# Redesigning a minibinder for a bacterial DUF4382 domain-containing protein

Target sequence: MRYLTLLLLACAGVAAAACGNSTGLQAFRTNVVDTVSLYALSGTLVSKPSGYAILNGPVRTEQVVSFDFAFDIDTAGRAVFLPTGALKLGQQSGLQISKLAFDSIRIAPTDKYQLDSAVVVQDSSVVLAHSAQVACGNGFLSAFYAKLHILAIDTTSTPNGRRIDFAILADLNCGFRGLEPGLPTQ

Starting 70-residue binder: DIFDYLRRILFRAQYLIKNDPDPPHGIEPLEEVLEDAESIPEEGFSEEERALKDAIIKMIKEELEKRRKQ

The two are predicted to dock like this:
Amino acid sequence: MRYLTLLLLACAGVAAAACGNSTGLQAFRTNVVDTVSLYALSGTLVSKPSGYAILNGPVRTEQVVSFDFAFDIDTAGRAVFLPTGALKLGQQSGLQISKLAFDSIRIAPTDKYQLDSAVVVQDSSVVLAHSAQVACGNGFLSAFYAKLHILAIDTTSTPNGRRIDFAILADLNCGFRGLEPGLPTQ
Amino acid sequence: DIFDYLRRILFRAQYLIKNDPDPPHGIEPLEEVLEDAESIPEEGFSEEERALKDAIIKMIKEELEKRRKQ
């Protein structure tokens, strides 16, 4: 009885020390800047992608089950990004305007995202985005994060109009929020 | 899942009807969504899936008829 009690106390001490660490995720994909165009949900052919999935790039919103945001031009003529909650498709993705320059953002924040309302954007706007929650290896729950820099907005009714052009850097490493070019460390 | 795909087509059609009402500007996008809906193979549909597809097609055709009368 005495030796069993001492063994239980020693095991409890070792277990408590082992619980202080959440590790094991590794980055394998380098962050790169891409240039992307999306077409408005309204007033364009649906064959021209209006949605974006951080993991997959431009998508047609009627042909995929999930995406993270879409582009439109509202009735006031404002360019907007729409997270899935704003489209009544579930409040899983998030968007926010940043006051930092695109190149100054080193890590994605985890708070202050809009999940259920449009985000108005303009030329040179910097936007932070996150995906729906994902399970990483070992069951760790996270999201994919990206930063965007609006390069141009074309509101014309021409065949290639009602379009937004932006630079995007996404961290495609599950469990990482690093938004600098190259292999992220966090 | 066919049901989730039909819901995405429904979402896009309803969005276009609400947010792109002006003819002829909204006609080609609605025609594209109609083609997408009509092209879905019906083999193995449940009664609910068939009813949903039929409702989507009817809704788009009725809206196109309204817009083409301009």
């Amino acid at each position: 009885m005495r030796y069993l009690t001492l063994l239980l106390l020693a095991c409890a001490g070792v277990a408590a020390a082992a619980c202080g660490n959440s590790t094991g995720l590794q980055a394998f994909r380098t962050n790169v800047v891409d240039t992307v165009s999306l077409y408005a949900l309204s007033g364009t052919l649906v064959s021209k992608p209006s949605g974006y999935a951080i993991l997959n790039g431009p998508v047609r919103t009627e042909q995929v089950v999930s995406f993270d945001f879409a582009f439109d031009i509202d009735t006031a003529g404002r360019a907007v990004f729409l997270p899935t909650g704003a489209l009544k498709l579930g409040q899983q993705s998030g968007l926010q305007i940043s006051k930092l320059a695109f190149d100054s953002i080193r890590i994605a924040p985890t708070d202050k995202y809009q999940l259920d309302s449009a985000v108005v954007v303009q030329d040179s706007s910097v936007v932070l985005a996150h995906s729906a929650q994902v399970a990483c290896g070992n069951g760790f729950l996270s999201a994919f994060y990206a930063k965007l820099h609006i390069l141009a907005i074309d509101t014309t009714s021409t065949p290639n109009g009602r379009r937004i052009d932006f630079a995007i850097l996404a961290d495609l490493n599950c469990g990482f929020r690093g938004l600098e070019p190259g292999l992220p460390t966090q | 899942d066919i049901f989730d795909y039909l819901r995405r087509i429904l979402f896009r059609a309803q969005y276009l009807i609400k947010n792109d009402p002006d003819p002829p500007h909204g006609i080609e996008p609605l025609e594209e969504v109609l083609e997408d809906a009509e092209s879905i193979p019906e083999e193995g549909f449940s009664e609910e899936e068939r009813a949903l597809k039929d409702a989507i097609i009817k809704m788009i055709k009725e809206e196109l008829e309204k817009r083409r009368k301009q």

The target site combined nonpolar patches (Leu41, Leu45, Val46, Val65, Leu87 and Leu89) with charged Arg60, Glu62 and Asp72. The binder met it with two helices, the first presenting residues from Asp4 to Tyr15 and the second from Glu28 to Asp36.

All structures and effects on binding were computed, not measured. Each round modified the best design so far, called the reference.

## Round 1: Arginine in place of Tyr5

Arginine at first-helix position 5 was predicted to match the reference. Tyrosine had rested against target Gln63, while arginine only grazed Glu62, suggesting that the ring contributed little. Tyr5 stayed.

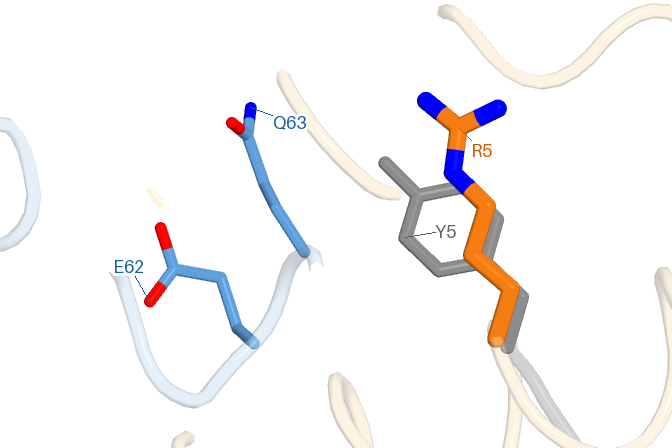
Arginine in place of Tyr5 near target Glu62 and Gln63, with the old side chain gray, the new orange and target residues blue. Each close-up shows one of several predicted models, with close polar atoms joined by dashes; the description keeps to bonds found in a majority of the models.

## Round 2: Tryptophan in place of Arg8

With tryptophan at first-helix position 8, binding was expected to fall sharply. Arginine had touched target Glu62, Val65 and Leu89 and hydrogen-bonded to Val65's backbone. The variant could not be placed reliably, perhaps because its rigid rings were too bulky here.

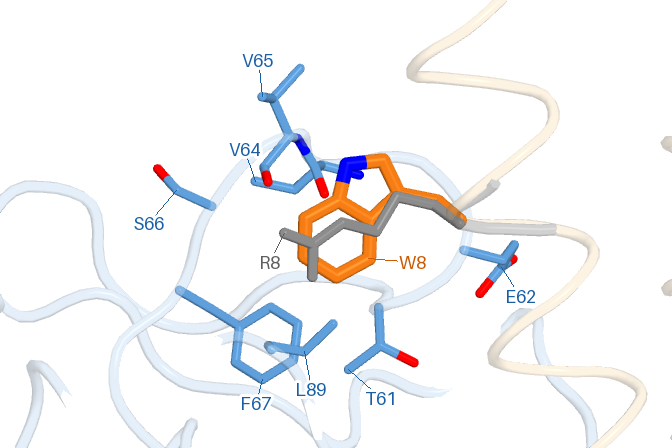
Tryptophan in place of Arg8, near target Glu62, Val65 and Leu89.

## Round 3: Valine in place of Asp36

In predicted binding, valine at second-helix position 36 was an improvement. Aspartate had formed a salt bridge with target Arg60 but sat near the similarly negative Glu62. Valine packed against Glu62 instead, so new packing and less repulsion probably outweighed the lost bridge. This became the reference.

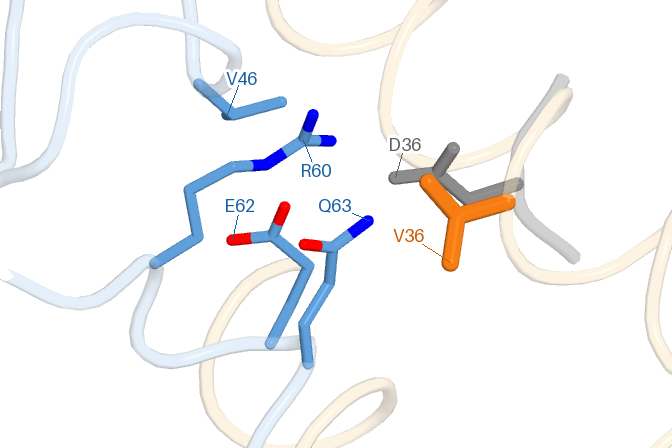
Valine in place of Asp36, near target Arg60 and Glu62.

## Round 4: Arginine in place of Pro29

Arginine at second-helix position 29 was modelled as level with the reference. Proline had skimmed target Thr44, Leu45 and Val46, whereas arginine lay against Gly43 and Thr44. Closer contact brought no evident benefit, and proline stayed.

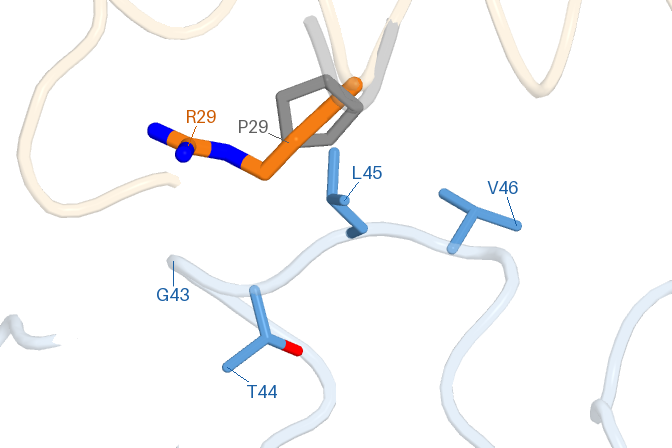
Arginine in place of Pro29, near target Gly43 and Thr44.

## Round 5: Threonine in place of Arg12

For threonine at first-helix position 12, predicted binding fell. Arginine had packed against target Leu41, Val46 and Glu62, hydrogen-bonded to Thr61 and Leu41's backbone, and formed a salt bridge with Glu62. Threonine hydrogen-bonded to Thr61 and Glu62's backbone but, being short and neutral, lost the bridge and the reach to Leu41 and Val46.

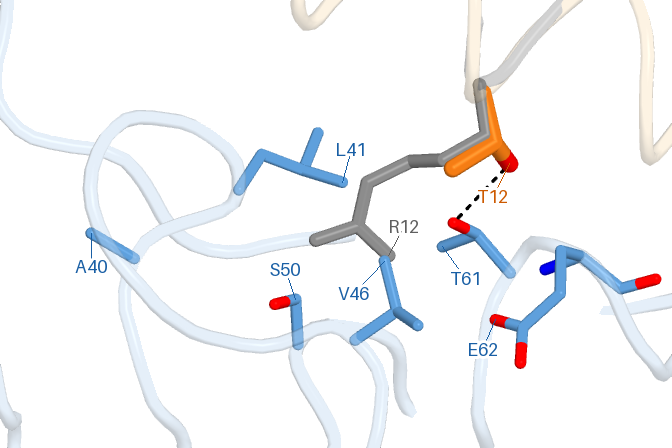
Threonine in place of Arg12, near target Leu41, Thr61 and Glu62.

## Round 6: Lysine in place of Asp4

Lysine at first-helix position 4 was neither a gain nor a loss in computed binding. Both side chains leaned on target Val65, suggesting that the sign of the charge mattered little. Asp4 stayed.

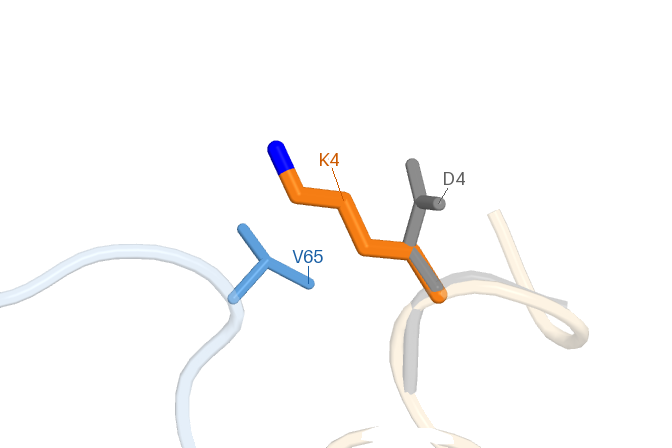
Lysine in place of Asp4, beside target Val65.

## Round 7: Tyrosine, histidine and asparagine in place of Asp4, Pro21 and Val36

Together, Tyr4, His21 and Asn36 were predicted to underperform the reference. Packing loosened between position 4 and target Val65, and between position 36 and target Glu62. Loop position 21 lost its faint contact with target Ser42. Binder Asp20 and His25 gained contacts with target Ser42 and Gly43, apparently without compensating. No single replacement could be blamed.

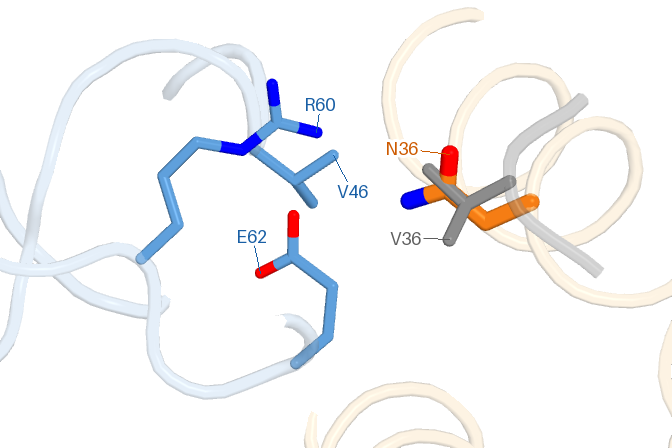
Asparagine in place of Val36, near target Val46, Arg60 and Glu62.

## Round 8: Tyrosine in place of Glu32

With tyrosine at second-helix position 32, binding was expected to drop steeply. Glutamate had lain against target Leu45 and Val46, hydrogen-bonding to Ser47 and Val46's backbone. No dependable complex emerged, possibly because an aromatic ring could not reproduce those bonds.

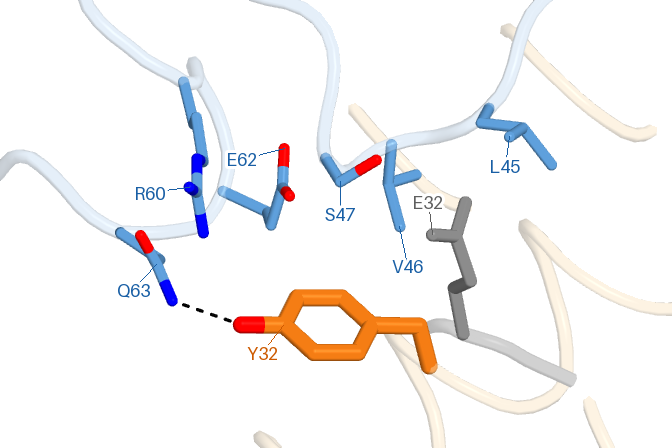
Tyrosine in place of Glu32, near target Leu45, Val46 and Ser47.

## Round 9: Isoleucine in place of Arg12

Isoleucine at position 12 was a large step backward in predicted binding, leaving the binder's placement uncertain. Its side chain could offer neither arginine's salt bridge to target Glu62 nor the hydrogen bond to Thr61 that threonine had kept, which may explain the heavier loss.

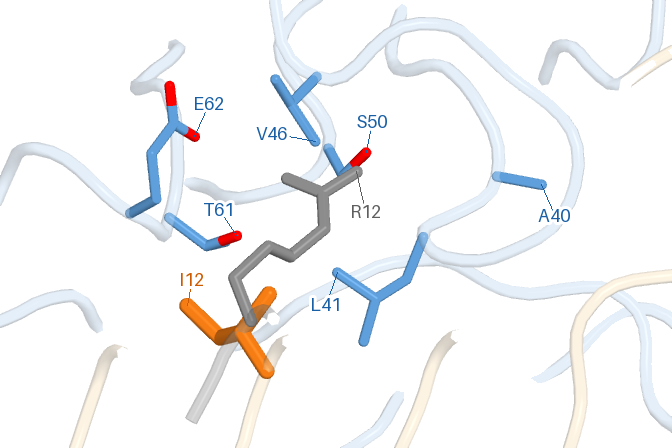
Isoleucine in place of Arg12, near target Leu41, Thr61 and Glu62.

## Round 10: Methionine in place of Glu28

Methionine at second-helix position 28 was predicted to fall far short of the reference. Glutamate had simply rested on target Leu45, and the variant gave no trustworthy arrangement. That contact did not explain so large a loss.

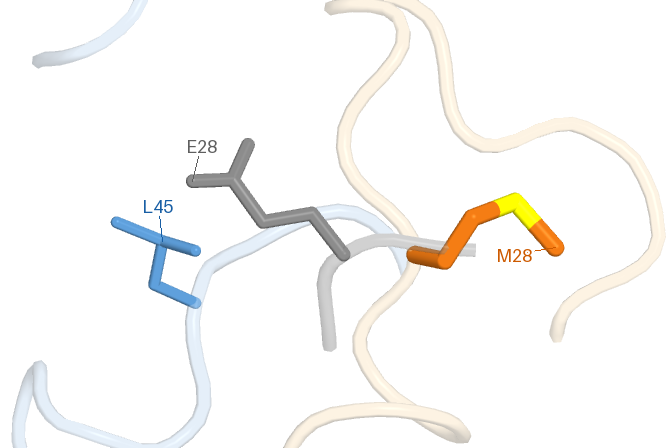
Methionine in place of Glu28, beside target Leu45.

## Round 11: Leucine and glutamine in place of Phe11 and Tyr15

With Leu11 and Gln15 in the first helix, modelled binding fell sharply. Leucine only brushed target Leu87 and Leu89, where phenylalanine had packed. Glutamine still met target Leu41 but lost tyrosine's Leu87 contact and hydrogen bond to Asp72.

Binder Arg12 also lost target Thr61 and Glu62, bonding to Thr44's backbone instead. The larger side chains may have held this helix in position, though their separate roles were untested.

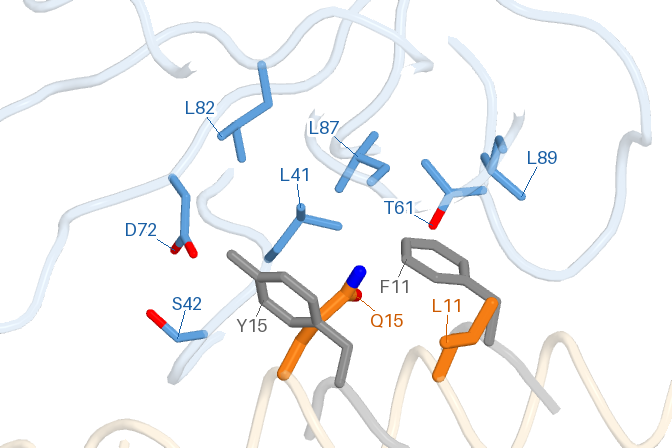
Leucine and glutamine in place of Phe11 and Tyr15, near target Leu41, Asp72, Leu87 and Leu89.

## Round 12: Glutamate, glycine and alanine in place of Arg12, Glu28 and Pro29

Combining Glu12, Gly28 and Ala29 was a major predicted setback, with no reliable bound structure. Glu12 might have repelled target Glu62, and glycine removed the side chain that had met target Leu45. Pro29 had made only glancing contacts, but the effects could not be separated.

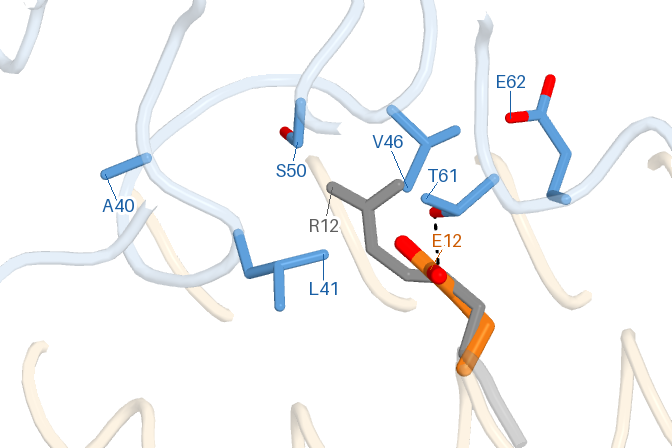
Glutamate in place of Arg12, near target Leu41, Thr61 and Glu62.

## Round 13: Asparagine in place of Glu32

Asparagine at position 32 was computed to trail the reference badly, and its placement was unresolved. Although polar, it probably lacked the reach or charge for glutamate's hydrogen bonds to target Val46 and Ser47.

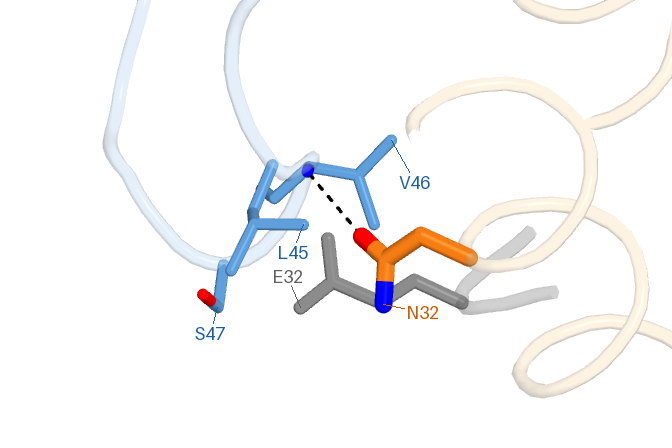
Asparagine in place of Glu32, near target Leu45, Val46 and Ser47.

## Round 14: Leucine and tyrosine in place of Arg12 and Pro21

For Leu12 with Tyr21, binding was expected to fall a long way, and no convincing complex appeared. Losing arginine's bonds to target Thr61 and Glu62 was a plausible cause, as with isoleucine, though the loop tyrosine may have contributed.

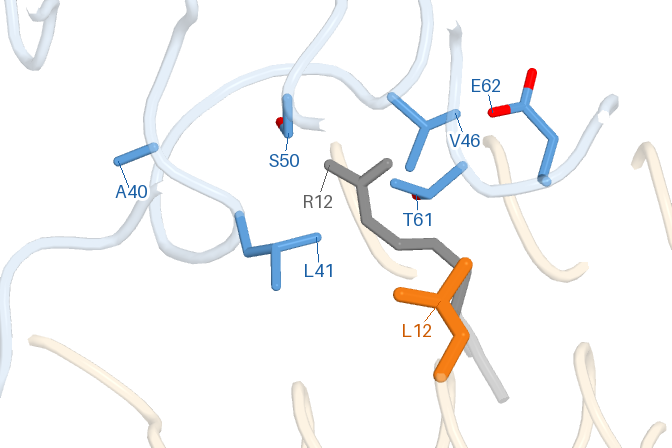
Leucine in place of Arg12, near target Leu41, Thr61 and Glu62.

## Round 15: Serine in place of Pro21

Serine at loop position 21 neither helped nor hurt predicted binding. Proline's light touch on target Ser42 disappeared, while binder Asp20 settled against that residue, perhaps an even trade. The reference still carried only the Val36 replacement.

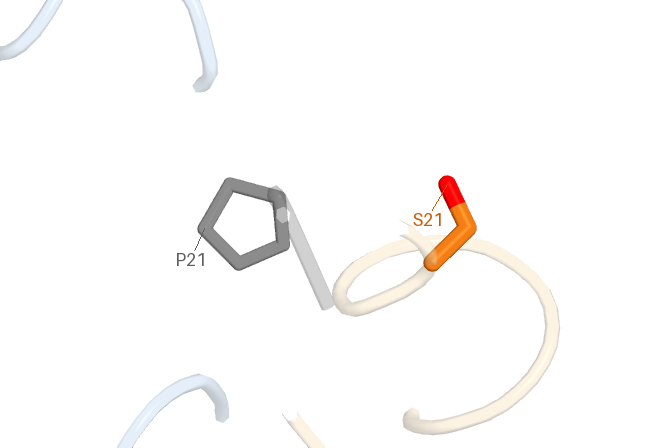
Serine in place of Pro21, with the old binder overlaid on the new pose.

## Round 16: Lysine, asparagine and threonine in place of Arg7, Arg8 and Pro21

Together, Lys7, Asn8 and Thr21 were predicted to outperform the reference. Lys7 grazed target Leu89, whereas Arg7 had lacked a steady partner. Asn8 gave up arginine's packing on target Val65 and Leu89 but hydrogen-bonded to the backbone of Val64 as well as Val65, a task suited to a compact amide.

Thr21 made no lasting contact, while binder Ile9 and Asp20 gained packing against target Glu62 and Ser42, respectively. Credit belonged to the combination, which became the reference.

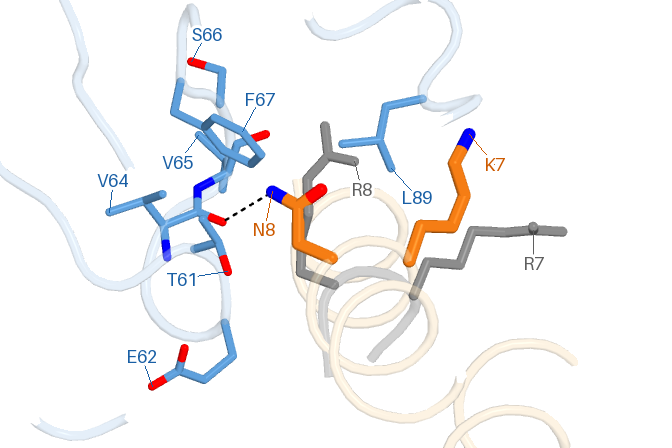
Lysine and asparagine in place of Arg7 and Arg8, near target Val64, Val65 and Leu89.

## Round 17: Arginine and methionine in place of Tyr5 and Phe11

With Arg5 and Met11, binding was expected to rise. Position 5 shifted from target Glu62 and Gln63 to Gln63 and Val65. Methionine kept phenylalanine's contacts with target Leu87 and Leu89 and exchanged Leu41 for Thr61 and Phe67, its flexible chain perhaps fitting the patch more closely.

Binder Asp4, Asn8 and Tyr15 also gained packing, while Arg12 lost some. Arg5 alone had been neutral in a different background, so neither replacement could claim the gain. Both were kept.

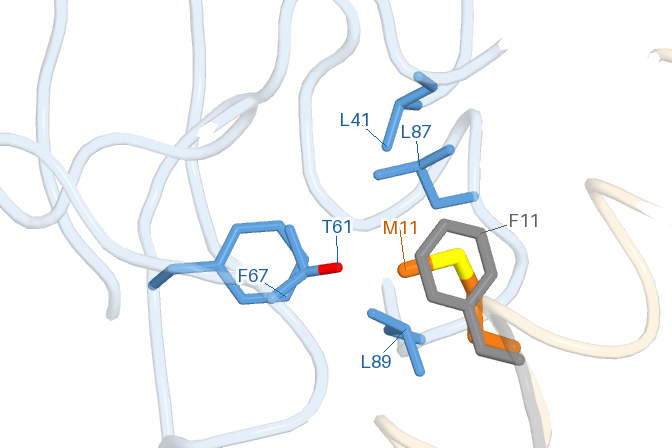
Methionine in place of Phe11, near target Thr61, Phe67, Leu87 and Leu89.

## The resulting design

The best design carried Arg5, Lys7, Asn8, Met11, Thr21 and Val36. It was predicted to bind far better than the start, with a confidently modelled interface.

Final sequence: DIFDRLKNILMRAQYLIKNDTDPPHGIEPLEEVLEVAESIPEEGFSEEERALKDAIIKMIKEELEKRRKQ

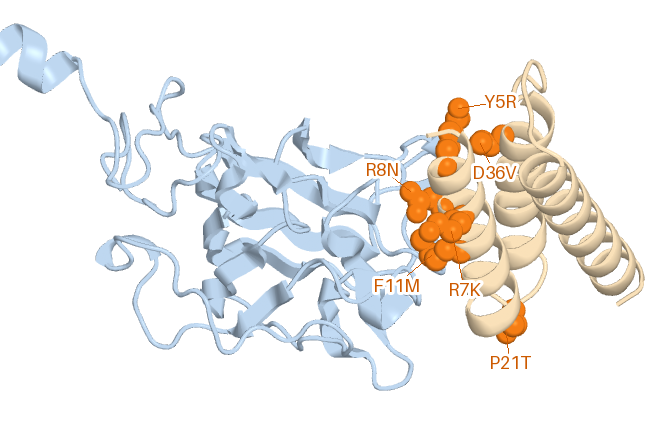
The final complex, with the target pale blue, the binder pale orange and side chains differing from the start as orange spheres.

## What this target wants from a binder

On the binder's first helix, the predictions favored a long, positive arginine at 12, spanning target Leu41, Thr61 and Glu62. The best combination surrounded it with a compact amide at 8 for the target's Val64 and Val65 backbone, a flexible nonpolar chain at 11 for Phe67, Leu87 and Leu89, and tyrosine at 15 for Asp72.

On the second helix, they favored glutamate at 32 for target Val46 and Ser47, small nonpolar valine at 36 beside target Glu62, and, for unclear reasons, keeping Glu28. Binder positions 4, 5, 21 and 29 tolerated the single replacements tried.

The predictions argued against tryptophan at 8, shorter or nonpolar residues at 12, shrinking 11 and 15 together, giving up the carboxylate at 32, and leaving a negative charge at 36.